Researcher: The target is a DUF5643 domain-containing protein from an unclassified Paraclostridium, possibly just one domain of it: MNGEWVFEFKTDRKDLELDTKSLKLNQSFELGKDETITLKEYRTNALGPNIIYDRNIHNKDLVSYDIKLLGKDNLGNDVEFYLINANENKGKLTLSNLEENLDKNATELKLVPYAAKQPNTSGKMSDDFKKIGDAFTINLNELK

The starting binder is a 112-residue nanobody: EVQLVESGGGLVQAGGSLRLSCVASGITKLNDLMAWYRQPPGNERDWVATIVRKQTYYADSVKGRFTVSRDNAKNTLYLQMNSLEPEDTATYYCWDIRLSIWGQGTLVTVSS

Predicted complex (target, then binder):
Amino acid sequence: MNGEWVFEFKTDRKDLELDTKSLKLNQSFELGKDETITLKEYRTNALGPNIIYDRNIHNKDLVSYDIKLLGKDNLGNDVEFYLINANENKGKLTLSNLEENLDKNATELKLVPYAAKQPNTSGKMSDDFKKIGDAFTINLNELK
Amino acid sequence: EVQLVESGGGLVQAGGSLRLSCVASGITKLNDLMAWYRQPPGNERDWVATIVRKQTYYADSVKGRFTVSRDNAKNTLYLQMNSLEPEDTATYYCWDIRLSIWGQGTLVTVSS
């Protein structure tokens, strides 16, 4: 019987599933008067961390925003999260460090939220990212 | 200076296919964080697909029909669009996420 082989294949997928850790977030930020975003979840696995946020759109003539969370871990390493997709209800940020993942010894991230309107015309962004909220902390010891 | 130029758009009948290209200039290689967005006439830009290093992500409306890929030797990001529907009509934009640079867009019109 090849039960161990099948178990190892499912264990690889089960290990990825079990290796997914998360913690709840509840920080909210205003994007001008157009939208409120609320961070809901920090999730991580071998492929790196993601932050999921909910959108509450106030203005039906909404322009789209790019979002960044910029800061450092408790070891002094730069940490940057960038928006990689959004729909009408949710958005997802991912780590953009050139290296694979966070420092494995990091226990805390201190981040500042920034946003910029996406350009209406083609070409490069014309607006600088503006700070949209105070620094906040993600305690990585809370990952489960 | 880095620039992104999309091409490959055009008029196509429903059920048809197109491949869009996004060529990056001013850099030696494509960034590992790239995306496609589209803007239907009179609407906001909608996310289509993202490639993050080796991982690909797709909006539900295009899963199974669209494929994002890259050719690093040509500094080109591709979007293969199959089984096109009139609802896919939009200007398609390439986005370098790390540099926050958008291309000028290429128009795709899908007729019924």

Where does it sit?

Modeller: Mainly on the target's strands and neighbouring loops. Numbering is sequential along each chain, with no antibody scheme. Binder Ile97 rests on target Tyr82, and binder Thr50 and Arg98 hydrogen-bond to the backbone of target Ile84 and Ser96, respectively. The framework takes part too, with binder Trp102 against target Gln118, Pro119 and Met125.

All structures and binding outcomes here are computer predictions, not measurements. Each candidate adds binder mutations to the reference, the best design so far.

Researcher: What does Val52Asn + Ile97Phe + Arg98Leu + Ser100Asp do?

Modeller: It is predicted to be deleterious, and the model cannot place the binder with confidence. Leucine cannot make Arg98's hydrogen bond to target Ser96, and phenylalanine may crowd target Tyr82. The start remains the reference.

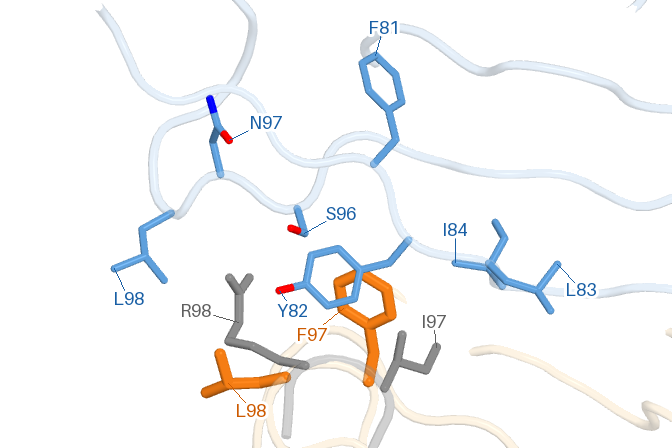
Ile97Phe and Arg98Leu overlaid on the earlier pose near target Tyr82 and Ser96, with old side chains gray, new ones orange and target residues blue. Each close-up shows one of several predicted models, with close polar atoms joined by dashes; the text goes by what most predictions agree on, which may be fewer bonds.

Researcher: And Leu30Gly + Thr56Leu?

Modeller: That candidate is more likely to bind, by the model, and becomes the reference. Neither old residue holds a steady contact, nor does Gly30. The pose shifts, and Leu56 forms a backbone-to-backbone hydrogen bond with target Val6. Binder Val52 and Tyr57 now rest on target Ile84 and Glu8, respectively. The new bond needs no leucine side chain, so the benefit may come from repositioning.

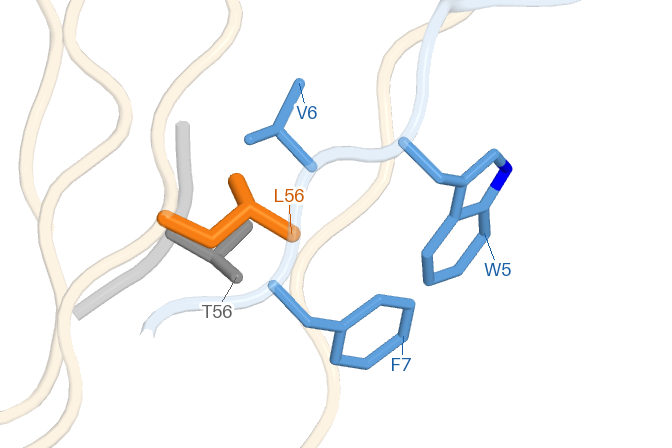
Thr56Leu beside target Trp5, Val6 and Phe7.

Researcher: How about Gln55Leu + Leu56Trp + Arg98Ile?

Modeller: The prediction is strongly deleterious, with no reliable pose, so we drop it. In the reference, Arg98 bonds to the backbone of target Ser96 and Asn97, which isoleucine's side chain cannot do. The other mutations may disturb CDR2 where it meets target Leu47 and Val6.

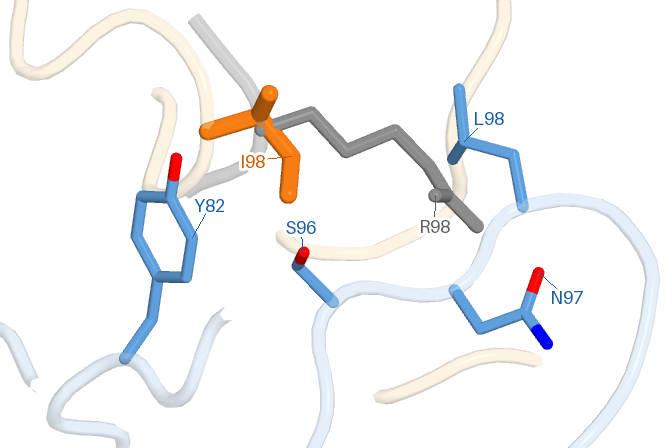
Arg98Ile near target Ser96, Asn97 and Leu98.

Researcher: Lys29Gln + Arg53Tyr + Gln55Phe?

Modeller: Binding is much less likely, by the model, and the reference stays. Binder Arg53 normally bonds to the backbone of target Leu95, Asn97 and Glu99 and lies against Glu100. Tyrosine probably suits that acidic loop poorly, but there is no dependable pose to check.

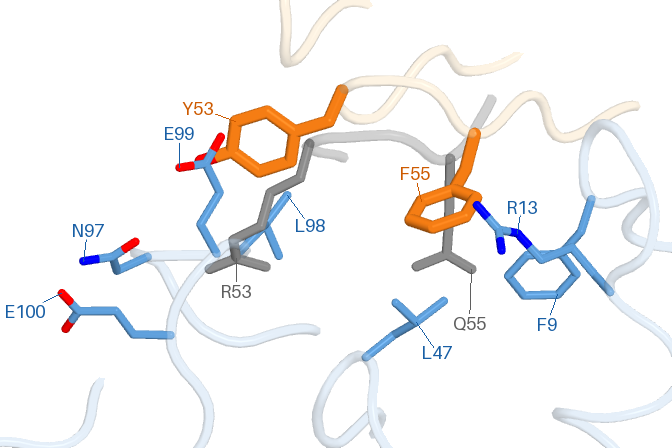
Arg53Tyr and Gln55Phe with target Leu47, Asn97, Glu99 and Glu100.

Researcher: What about Leu33Met + Lys54Ala + Leu99Ala?

Modeller: This set is predicted to be strongly beneficial and is carried forward. Met33 lies on target Ser96, as leucine does. Position 54 trades a faint touch on target Glu4 and Trp5 for one on Thr11, and position 99 has no steady contact either way.

The pose moves again. Binder Gln55 gains a hydrogen bond to target Leu47's backbone, binder Trp95 reaches target Met125, and binder Tyr57 leaves target Glu8. A flexible methionine and two smaller side chains may let the loops settle, though no one mutation can take the credit.

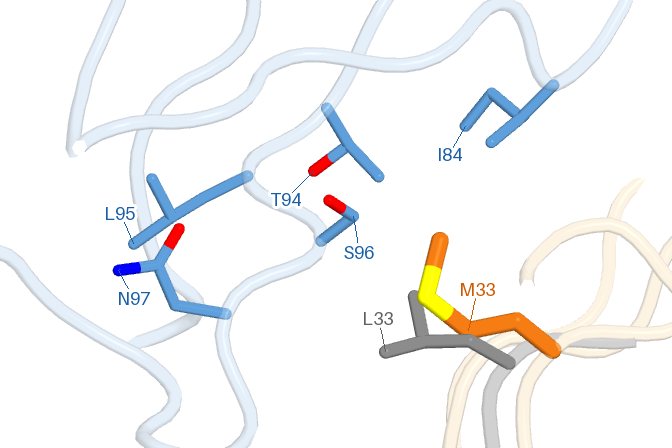
Leu33Met near target Ile84, Thr94 and Ser96.

Researcher: Next is Ala54Asn + Tyr58Trp + Arg98Thr + Ser100Thr.

Modeller: The model makes it far less likely to bind, and it is set aside. Thr98 loses the bond to target Ser96 and only grazes Tyr82. Thr100 keeps serine's backbone pairing with target Met125 and meets Phe129, but loses the hydrogen bond to Lys68 despite having a hydroxyl. Asn54 and Trp58 offer little contact in return.

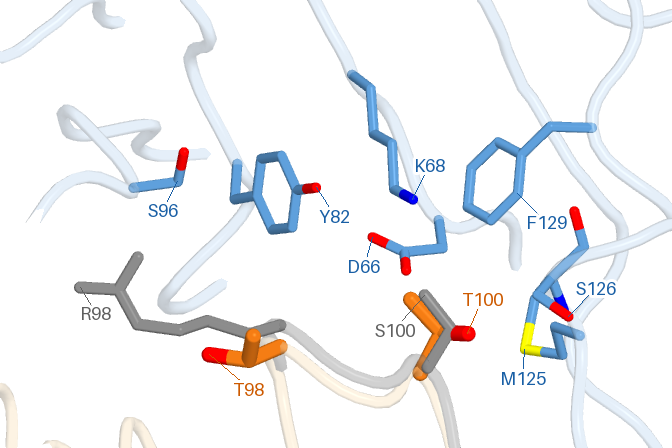
Ser100Thr and Arg98Thr with target Lys68, Tyr82, Ser96 and Met125.

Researcher: And Lys29Tyr + Thr50Gly + Tyr58Phe + Ile101Met?

Modeller: Strongly deleterious, the model predicts, so the reference holds. No convincing pose emerges. Thr50 both lies against target Ile84 and bonds to its backbone, so stripping its side chain is a plausible cause. The set also alters Ile101, which rests on target Lys124.

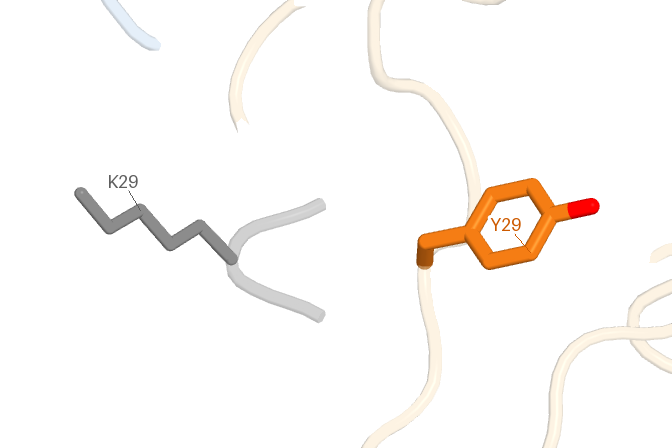
Lys29Tyr overlaid on the earlier pose, with no target residue near enough to draw.

Researcher: What of Arg53Lys + Tyr57Trp + Ser100Val?

Modeller: It is much less likely to bind, by the model, and goes no further. The placement is uncertain, so I can only infer why. Lysine keeps the charge but lacks arginine's broad hydrogen-bonding group, valine has no hydroxyl for target Lys68, and tryptophan adds bulk against target Ile84.

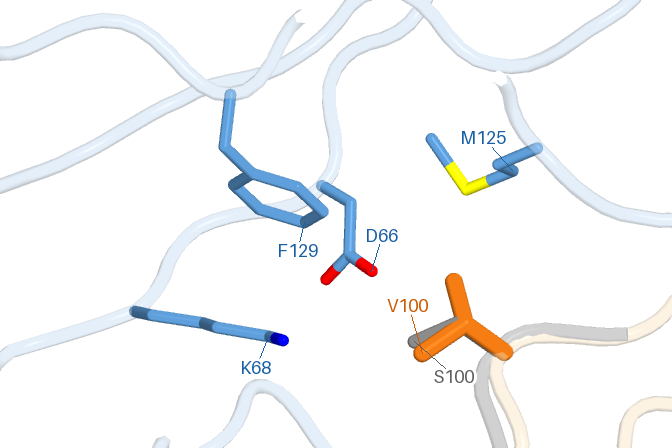
Ser100Val among target Asp66, Lys68, Met125 and Phe129.

Researcher: Arg53Ser + Arg98Asp?

Modeller: The pair is predicted to be heavily deleterious and is discarded, with no trustworthy pose. It removes the arginines that bond to the backbone of target Leu95 and Ser96. Serine is probably too short to substitute, and aspartate brings negative charge toward a stretch carrying target Glu99 and Glu100.

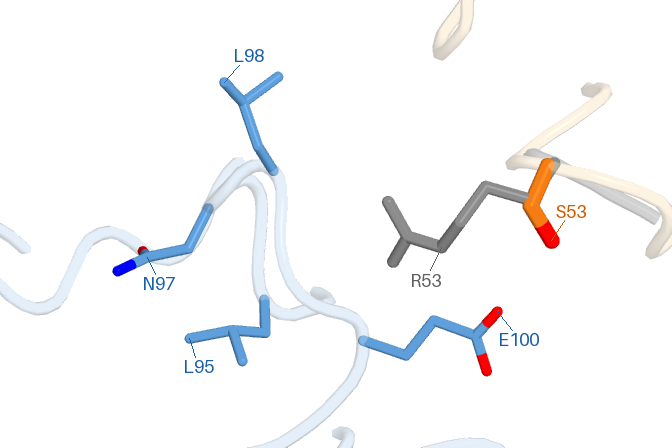
Arg53Ser overlaid on the earlier pose near target Leu95 and Glu100.

Researcher: How does Ala54Ser + Trp95His + Ser100Gln fare?

Modeller: The model finds it less likely to bind, so it is not kept. Trp95 covers target Asp66 and Met125, whereas the smaller histidine just brushes Asp66. Gln100 lies on target Tyr82 and Phe129 but gives up serine's bonds to Lys68 and Met125. Binder Gln55 also loses its hydrogen bond. A new salt bridge from binder Glu44 to target Arg55 apparently does not compensate.

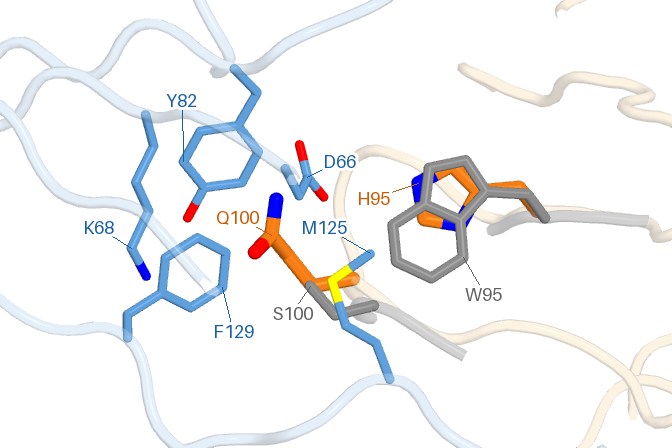
Ser100Gln and Trp95His with target Asp66, Lys68, Tyr82 and Met125.

Researcher: And Met33His + Val52Asn?

Modeller: The predicted effect is strongly deleterious, leaving the reference unchanged and the candidate without a firm pose. Met33 rests on target Ser96, and Val52 on target Ile84 and Thr94. Burying more polar side chains there may cost water contacts that the target cannot replace.

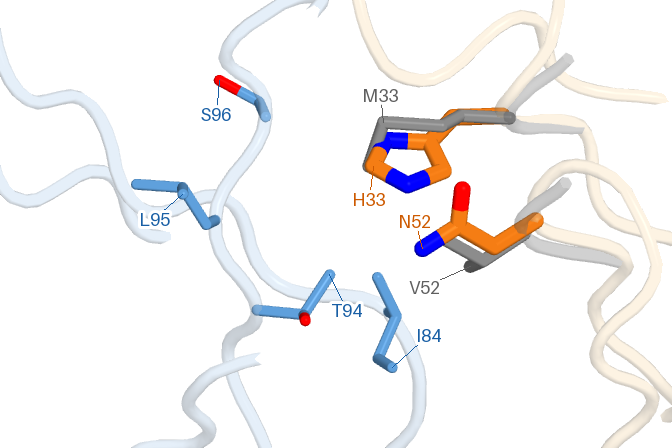
Met33His and Val52Asn overlaid on the earlier pose near target Ile84, Thr94 and Ser96.

Researcher: What about Val52Leu + Arg53Lys + Gln55Trp + Arg98Tyr?

Modeller: Binding becomes far less likely, by the model, and we drop it. Three side chains that bond to target backbone, at Leu95, Leu47 and Ser96, change together while position 52 grows. Without a reliable pose, their effects cannot be separated.

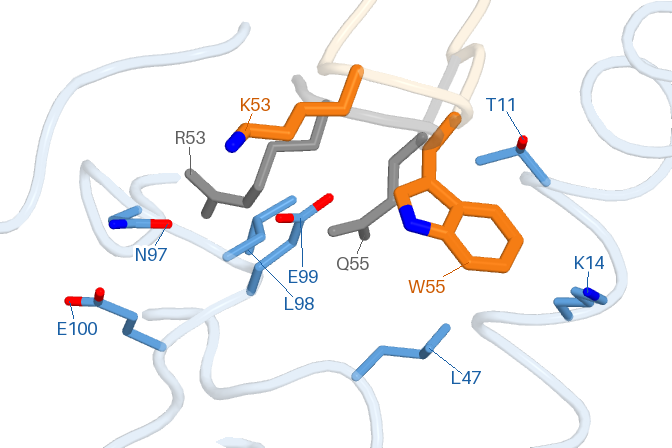
Arg53Lys and Gln55Trp near target Leu47, Asn97 and Glu100.

Researcher: Lys29Tyr + Met33Leu + Arg98Leu?

Modeller: This is predicted to be strongly deleterious and is not retained. The model cannot settle on a placement. Arg98's bond to target Ser96 is again the obvious chemical loss, although position 33 rests on that same residue and may contribute.

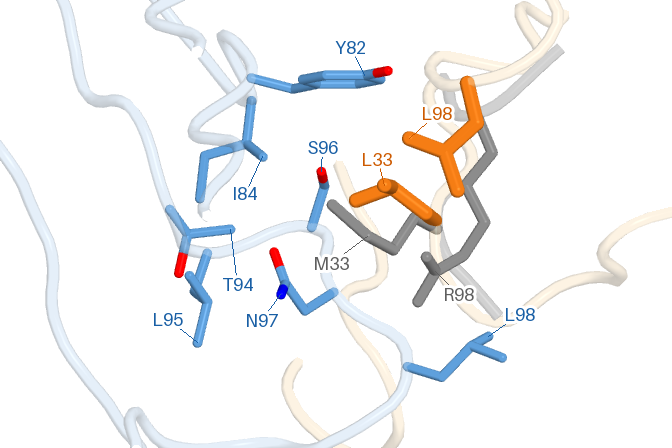
Arg98Leu and Met33Leu overlaid on the earlier pose near target Tyr82, Ser96 and Leu98.

Researcher: And Met33Leu + Gln55Glu?

Modeller: The model rates it much less likely to bind, with no secure pose, so the reference stands. Charged glutamate lacks the amide donor that Gln55 can offer target Leu47's backbone. Leu33 is compatible with the earlier poses, but may fit this one less well.

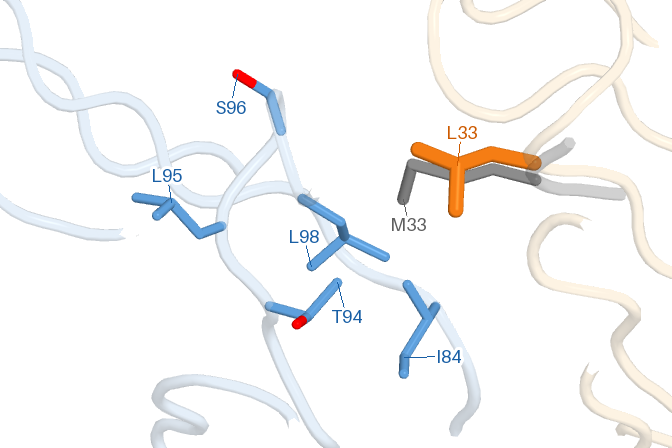
Met33Leu beside target Ile84, Ser96 and Leu98.

Researcher: Then Arg53Tyr + Ser100Trp?

Modeller: A strongly deleterious prediction rules it out, and its placement is unresolved. Tryptophan is probably too large for serine's place by target Lys68 and Met125, and tyrosine removes the positive charge next to target Glu100.

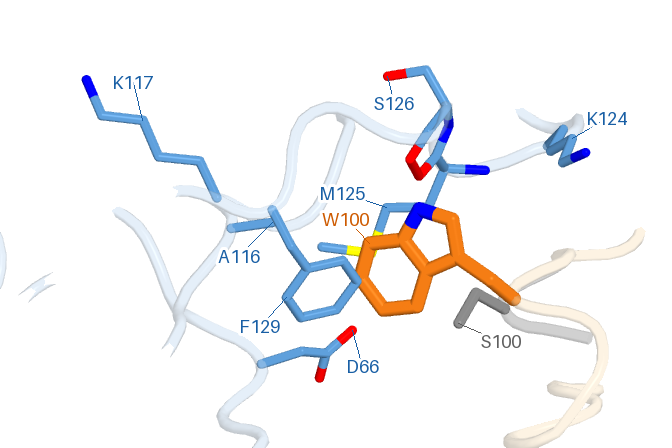
Ser100Trp overlaid on the earlier pose near target Asp66, Met125 and Phe129.

Researcher: What does Tyr58Asn + Ile97Val + Arg98Gln give?

Modeller: A candidate far less likely to bind, by the model, which is left behind. Valine offers less surface than Ile97 to target Tyr82 and Ile84. Glutamine can donate hydrogen bonds but is shorter than arginine and uncharged. With no credible pose, both explanations are tentative.

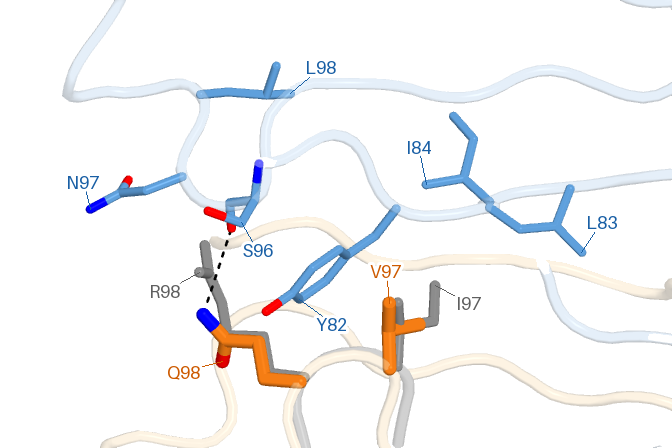
Arg98Gln and Ile97Val with target Tyr82, Ile84 and Ser96.

Researcher: How about Thr28Pro + Asn31Leu + Tyr57Thr + Ile101Phe?

Modeller: It is predicted to be beneficial and becomes the reference. Phe101 spreads over target Gly123 as well as Lys124. Thr57 gives up tyrosine's contact with target Ile84 and skims Asn85. Positions 28 and 31 have no steady contact before or after, so any effect is probably indirect.

Binder Met33 and Val52 now lie against target Leu98, and binder Arg53 bonds to its backbone. That may outweigh the loss of Gln55's hydrogen bond and of the contacts from binder Glu44 to target Leu62 and binder Arg53 to target Glu100.

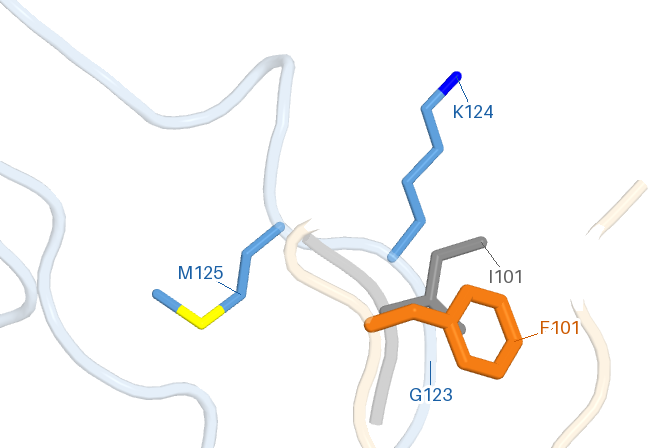
Ile101Phe beside target Gly123, Lys124 and Met125.

Researcher: And Gln55Glu + Thr57Leu + Phe101Ile?

Modeller: By the model it is less likely to bind, so the reference stays. Glu55 and Leu57 trade faint touches on target Leu47 and Asn85 for packing on Phe9 and Phe7, and Ile101 still covers target Gly123 and Lys124. Binder Glu44 regains target Leu62, but binder Arg98 and Ser100 lose their packing on target Leu98 and Ser126, respectively. These contacts do not clearly explain the decline.

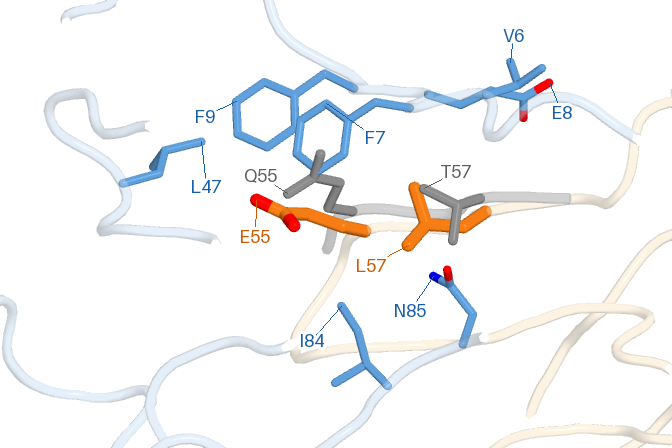
Gln55Glu and Thr57Leu with target Phe7, Phe9, Leu47 and Asn85.

Researcher: Which design is best overall?

Modeller: The one combining Leu30Gly + Thr56Leu, Leu33Met + Lys54Ala + Leu99Ala, and Thr28Pro + Asn31Leu + Tyr57Thr + Ile101Phe. The model makes it far more likely to bind than the start, with moderate confidence in the interface.

Its sequence is: EVQLVESGGGLVQAGGSLRLSCVASGIPKGLDMMAWYRQPPGNERDWVATIVRAQLTYADSVKGRFTVSRDNAKNTLYLQMNSLEPEDTATYYCWDIRASFWGQGTLVTVSS

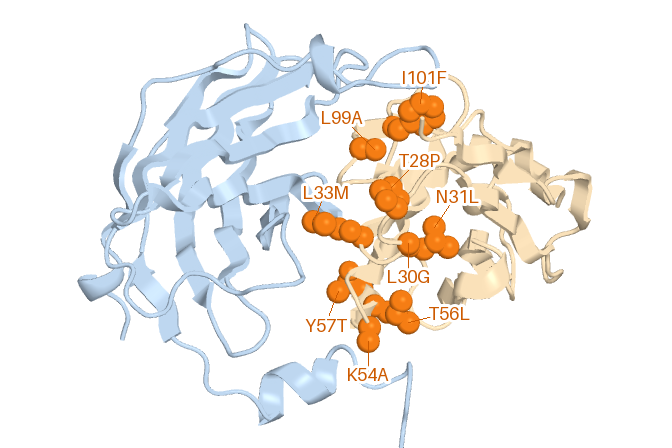
The final complex, with the target pale blue, the binder pale orange and side chains that differ from the start as orange spheres.

Researcher: So what does this target want from a binder?

Modeller: The predictions favor hydrophobic packing held in place by hydrogen bonds to the target's backbone. Binder Met33, Val52 and Ile97 supply medium-sized nonpolar side chains across target Tyr82, Ile84, Ser96 and Leu98. Binder Thr50, Arg53 and Arg98 bond to the backbone of target Ile84, Leu98 and Ser96, respectively. Along the target's Gln118 to Ser126 stretch, the model favors a small hydroxyl-bearing Ser100, which also bonds to target Lys68, flanked by aromatic Trp95, Phe101 and Trp102.

The predictions argue against replacing either arginine, enlarging Ser100, changing Gln55, or putting asparagine at 52. Because mutations always come in groups, these are recurring patterns, not isolated effects. The predicted gains come from sets that leave those residues intact and mostly alter lightly engaged positions around them.